# Nanobody substitutions against a bacterial mobile element protein

The target is a mobile element protein from bacteria.

Target sequence: MKTPLFVRPLTDADHDALTSGLRSSDAFTLRRCQIVLASSRGEHASAIARQLGCSEQGVRNAIAAFNRAGTAALARRSSRPATPASYRSSPPPCGNVRDAA

Starting nanobody, numbered sequentially along the chain: QVQLVETGGGLVQPGGSLKLSCAASGSTSRIVIMGWYRQAPGKQRELVATMFGDVPAISEDSVKGRFTISRDNAKNTVYLQMNSLKPEDTAVYYCNAFRLGRSGRDYWGQGTQVTVSS

Predicted starting complex, target first:
Amino acid sequence: MKTPLFVRPLTDADHDALTSGLRSSDAFTLRRCQIVLASSRGEHASAIARQLGCSEQGVRNAIAAFNRAGTAALARRSSRPATPASYRSSPPPCGNVRDAA
Amino acid sequence: QVQLVETGGGLVQPGGSLKLSCAASGSTSRIVIMGWYRQAPGKQRELVATMFGDVPAISEDSVKGRFTISRDNAKNTVYLQMNSLKPEDTAVYYCNAFRLGRSGRDYWGQGTQVTVSS
């Protein structure tokens, strides 16, 4: 049984970004907003994963990224072209695409 | 405050269809999740379907392919289309909404009875 992981308490700025991100045309942003909102109401990562049809690890990664980086974690990272050696694990079905570290 | 009103329940024969509606009123601008739960007699309330913003999700394996959740974007109303109904779908169906705020809050409707019987 994995340790429960929940999103940290949301700020007013988080509320605005998450509400806006639910209307995003970017699948990565949309999925991360869904995950964070579900976690904020107390849903466990396994339940969120089942609802969204994606991996639990992807859900946990999204929650951890948001707790660490806030609303910046809602945007796909693509600041510079990566070399082939900087390949990250493939995104899970949840749209947790190659979120760059 | 948010008020949720369910409509569309009733008595239907096995194999039939019903469409439930849930209209939200009041302070609805920050409702970010809406969904449907059901509770059969003597059982715990269970999540059936969720609408994350405009994106549907079905949580119950036994209803996948038969139930569809949808939303009217203009009216803060979610629907549950229930097809191929079975006696085991008999329950009180509750609408739920999660409103974002300083302390996020769940709101519940009164419930609407769905009875599937010959």

All structures and binding effects here are computed estimates, which only experiments could confirm.

## D106Y

Nanobody D106, in CDR3, forms a salt bridge with target R41. With tyrosine there, computed binding falls sharply, and the model cannot place the mutant reliably. Losing the negative charge beside the arginine is the likely cause, though the ring's bulk may contribute.

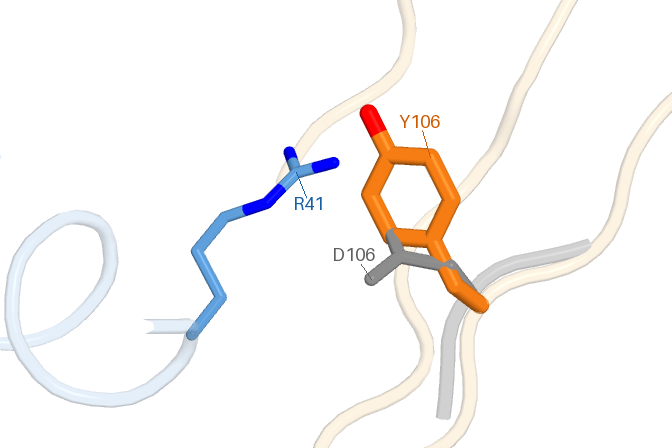
D106Y overlaid on the parent's pose near target R41, with the old side chain gray, the new one orange and target residues blue. Only one of the repeated predictions is pictured each time, with dashes for its possible hydrogen bonds; a bond that most other predictions lack is treated as absent in the text.

## V32I

V32, in CDR1, rests against the target's helical L22 and L37. The isoleucine mutant is less likely to bind, by the model. It keeps those contacts and also reaches target T19, so the extra carbon may be crowding a site that valine already fills.

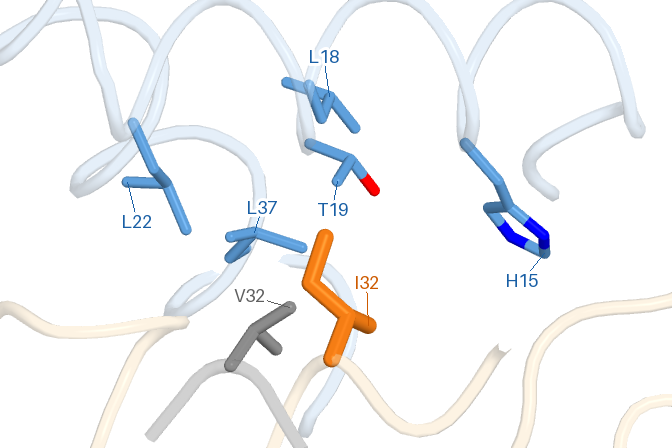
V32I among target T19, L22 and L37.

## G104S

G104, in CDR3, has no consistent contact with the target. Serine raises computed binding, and this mutant becomes the parent sequence. S104 only grazes target H15, which explains little; replacing a flexible glycine may steady the loop.

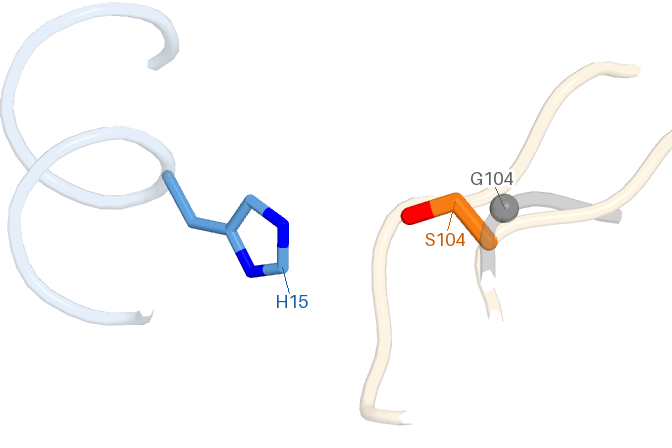
G104S near target H15.

## F98L

The ring of F98, in CDR3, lies against target R41. Computed binding drops steeply with leucine. L98 leaves the arginine and just brushes target L37. Contacts gained elsewhere, including nanobody I33 against R41, do not compensate. A flat aromatic face probably suits arginine better than a branched aliphatic chain does.

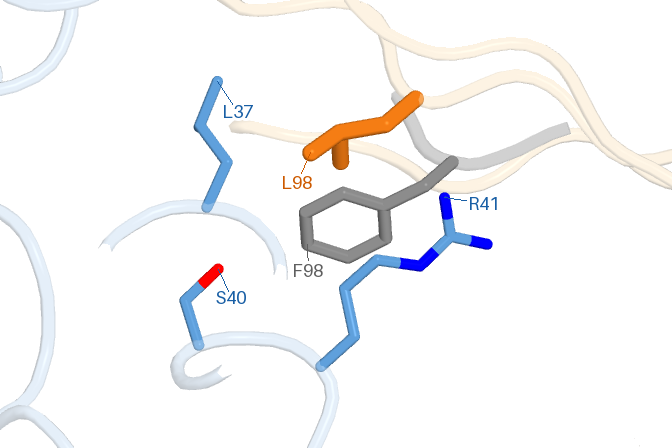
F98L beside target L37, S40 and R41.

## V55T

V55, in CDR2, touches target L30. By the model, the threonine mutant is more likely to bind, and it is carried forward. T55 sits against target Q34 and hydrogen-bonds to it, while nanobody R30 gains a hydrogen bond to target T19. Threonine keeps valine's shape but adds a hydroxyl, plausibly a better match for the glutamine amide.

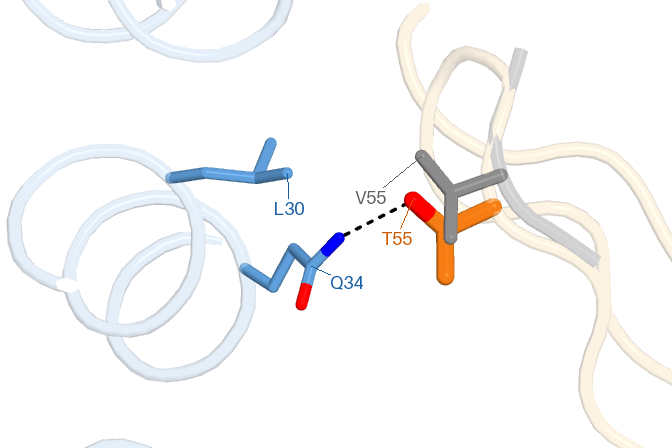
V55T with target L30 and Q34.

## S59P

S59, in CDR2, makes only glancing contact with target Q51. Proline leaves computed binding essentially unchanged, so the parent sequence stays. The ring settles against target R50 and Q51, but the bond from nanobody R30 to target T19 disappears, and the effects may cancel.

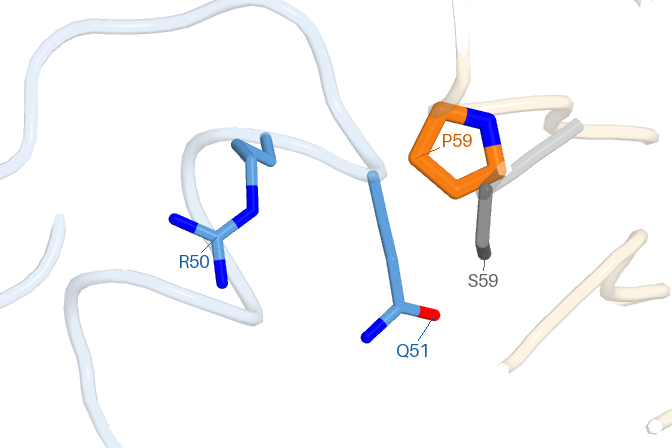
S59P next to target R50 and Q51.

## V32I with G104S and V55T in place

In this parent sequence, V32 still nestles against target L22 and L37. Isoleucine now sends computed binding far down. It again reaches target T19, and despite added packing elsewhere, nanobody R30 loses its bond to T19 and nanobody T55 parts from target Q34. The larger side chain seems to disturb the fit well beyond its own site.

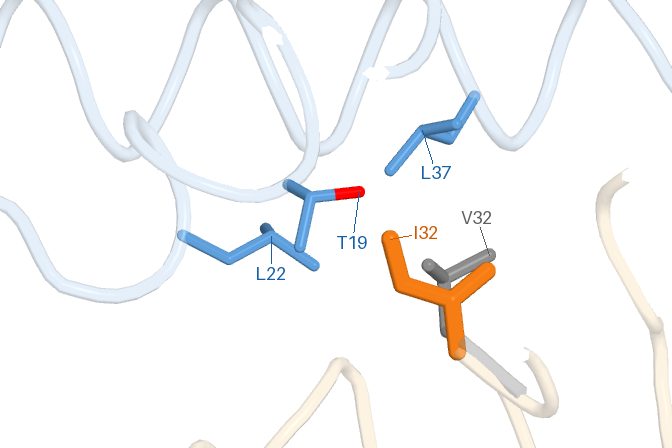
V32I against target T19, L22 and L37.

## A57Y, F98Y, L100S and G101H

In CDR2, A57 skims target Q51. In CDR3, F98 covers target R41, L100 contacts target H15 and L37, and G101 grazes H15. The combined mutant is much less likely to bind, by the model.

The nanobody shifts on the target. Y57 meets target I48 and Q51 and hydrogen-bonds to target E43, while Y98 abandons R41 for target H15 and T19. S100 makes only faint contact and H101 nothing lasting. The salt bridge from nanobody R30 to target D16 also breaks. The new contacts apparently cannot replace the old, though no single substitution can be blamed.

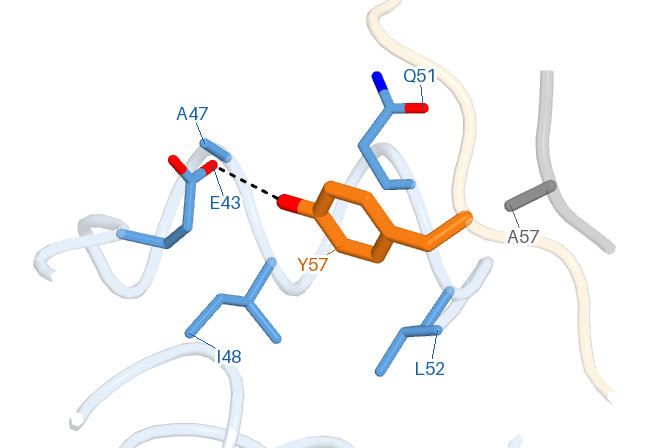
A57Y with target E43, I48 and Q51.

## V32A, I33M, F98G and D106P

V32 and its CDR1 neighbor I33 both touch target L37, while F98 and D106 engage target R41. Replacing all four lowers computed binding drastically. No dependable binding mode emerges, probably because hydrophobic packing is disturbed just as R41 loses its aromatic and acidic partners.

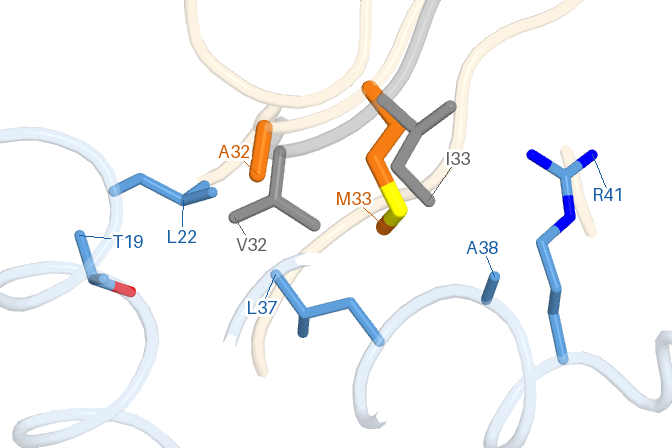
V32A and I33M overlaid on the parent's pose near target L22, L37 and R41.

## F52P, N96K, F98R and L100I

F52, in CDR2, lies across target Q34, Q51 and L52. In CDR3, N96 hydrogen-bonds to target R41, F98 rests on that arginine, and L100 touches target H15 and L37. The model finds this mutant far less likely to bind and cannot settle on a placement. Positive charges at 96 and 98 would be expected to repel R41, and proline removes a broad aromatic surface, but these effects cannot be separated.

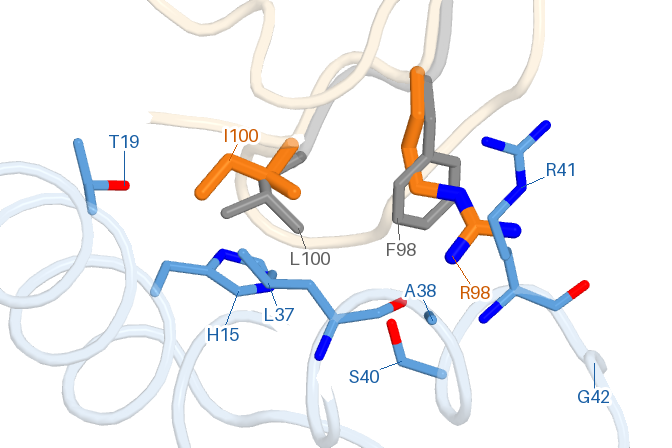
F98R and L100I overlaid on the parent's pose near target H15, L37 and R41.

## I33W, S59L, F98D and S104N

I33 contacts target L37 and F98 target R41, while S59 and S104 lightly touch target Q51 and H15, respectively. Computed binding goes down heavily. The modelled complex is too uncertain to read. Tryptophan may be oversized at 33, and aspartate, although opposite in charge to R41, lacks the ring's surface.

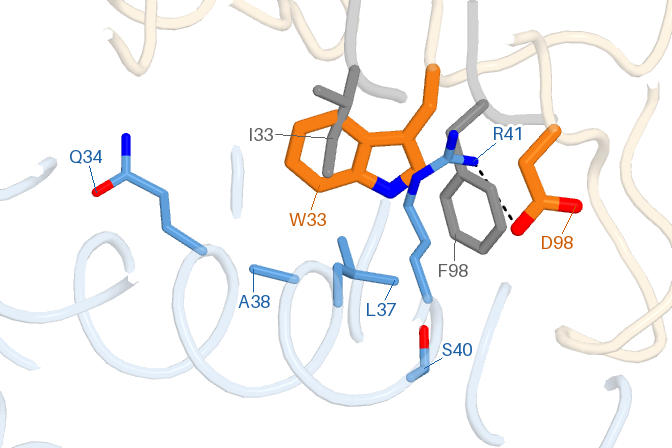
I33W and F98D near target L37, A38 and R41.

## V32Q

Glutamine replaces the valine seated against target L22 and L37. This mutant is much less likely to bind, by the model. Q32 only skims target T19 and L22, nanobody R30 loses its links to target D16 and T19, and nanobody T55 loses its hydrogen bond to target Q34. A long polar side chain seems poorly suited to this leucine patch.

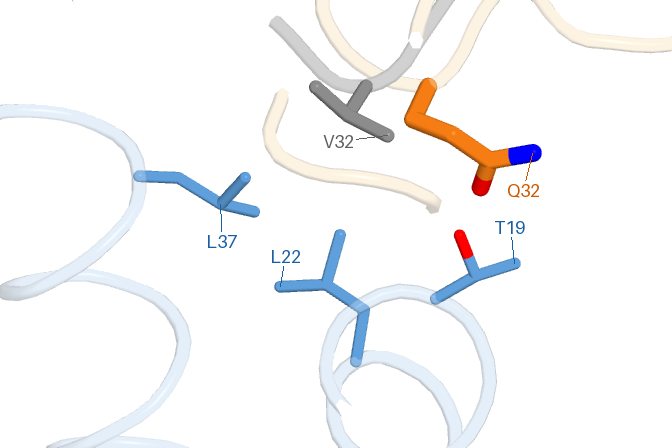
Target T19, L22 and L37 around V32Q.

## I33A, A57T, F98Y and G101S

I33 leans on target L37 and F98 on target R41, with A57 and G101 at the fringes of target Q51 and H15. Together, the substitutions bring a large fall in computed binding, and no trustworthy arrangement is found. Alanine could leave a gap beside L37, but this mutant does not isolate that effect.

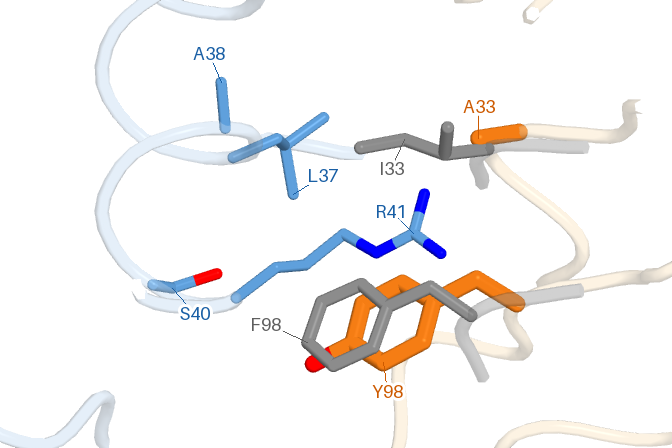
F98Y and I33A near target L37, S40 and R41.

## T50N

T50, in CDR2, hydrogen-bonds to target Q51. With asparagine, computed binding holds about level, and the parent sequence is retained. N50 preserves the bond, suggesting that either small polar side chain can serve.

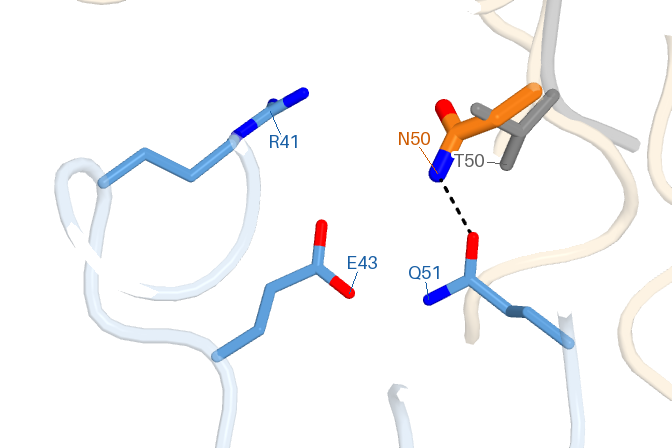
T50N with target R41, E43 and Q51.

## T28I, S59P, F98Y and S103R

T28 in CDR1 and S103 in CDR3 have no lasting target contacts; S59 brushes target Q51, and F98 lies on target R41. Computed binding goes up, making this mutant the parent sequence.

Y98 stays against R41 and adds hydrogen bonds to target S40, including its backbone. I28, P59 and R103 make no persistent contact. Nanobody I58 now rests on Q51 and forms a backbone-to-backbone hydrogen bond with it, and nanobody F52 gains contact with target A38, although nanobody T55 lets go of target Q34. Tyrosine's hydroxyl is an attractive explanation, but F98Y is never tested alone and also appears in two unfavorable combinations. Proline might instead help by shaping the neighboring backbone, though by itself it made little difference.

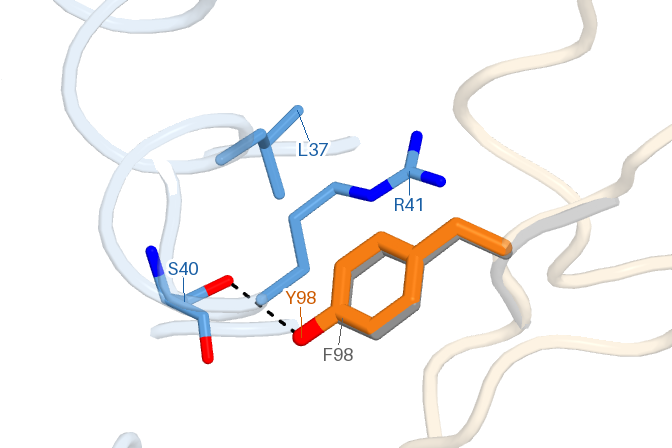
F98Y beside target L37, S40 and R41.

## I33Y

I33 sits against target L37. Tyrosine makes the nanobody far less likely to bind, by the model, and leaves its position on the target unresolved. The ring is probably too large for the space that isoleucine occupies.

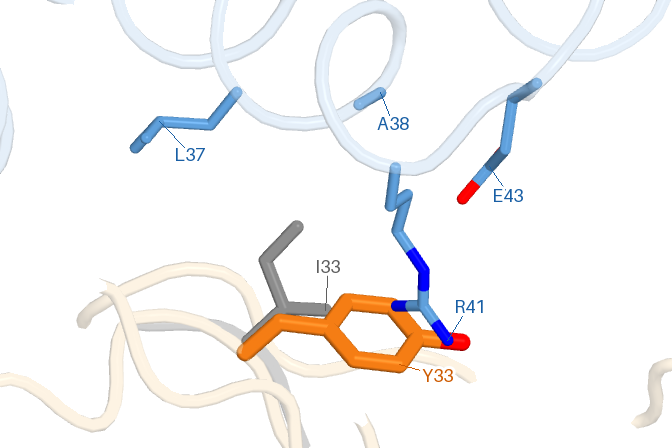
I33Y overlaid on the parent's pose near target L37, A38, R41 and E43.

## What this target wants

The best design carries T28I, V55T, S59P, F98Y, S103R and G104S. It is far more likely to bind than the starting nanobody, by the model, and its interface is predicted with confidence.

Final sequence: QVQLVETGGGLVQPGGSLKLSCAASGSISRIVIMGWYRQAPGKQRELVATMFGDTPAIPEDSVKGRFTISRDNAKNTVYLQMNSLKPEDTAVYYCNAYRLGRRSRDYWGQGTQVTVSS

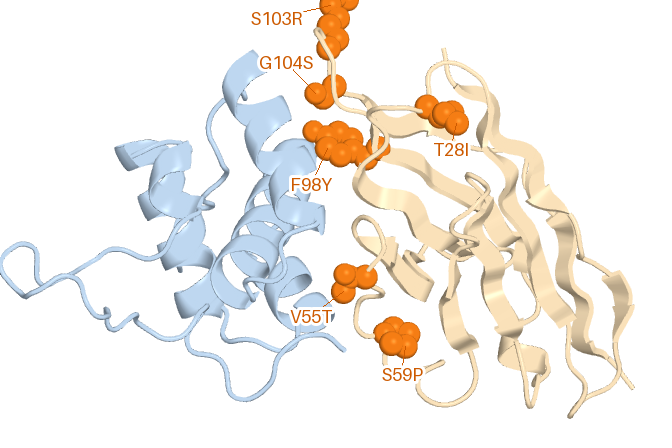
The final complex, with the target pale blue, the nanobody pale orange and side chains that differ from the start as orange spheres.

The predictions favor surrounding target R41 with an acid at nanobody position 106, an aromatic ring at 98 and a neutral hydrogen-bonding partner at 96. Tyrosine at 98 can also reach target S40. The hydrophobic patch around target L22 and L37 suits closely fitted aliphatic side chains: nanobody V32 and I33, with L100 spanning target L37 and H15.

Nanobody F52 covers target Q34, A38 and L52. Target Q51 takes a small polar residue at nanobody position 50, with support from nanobody L47, A57 and I58. Salt bridges from nanobody R30 to target D16 and from framework E60 to target R50 complete the modelled interface, though neither R30 nor E60 is varied. Threonine at 55 and serine at 104 are also favored, without firm contacts in the final complex to explain them.

The predictions argue against larger or polar residues at 32, a bulky ring at 33, and losing the ring at 98 or the charge at 106. Placing positive charges beside target R41 also looks risky, although that evidence comes only from a combined mutant.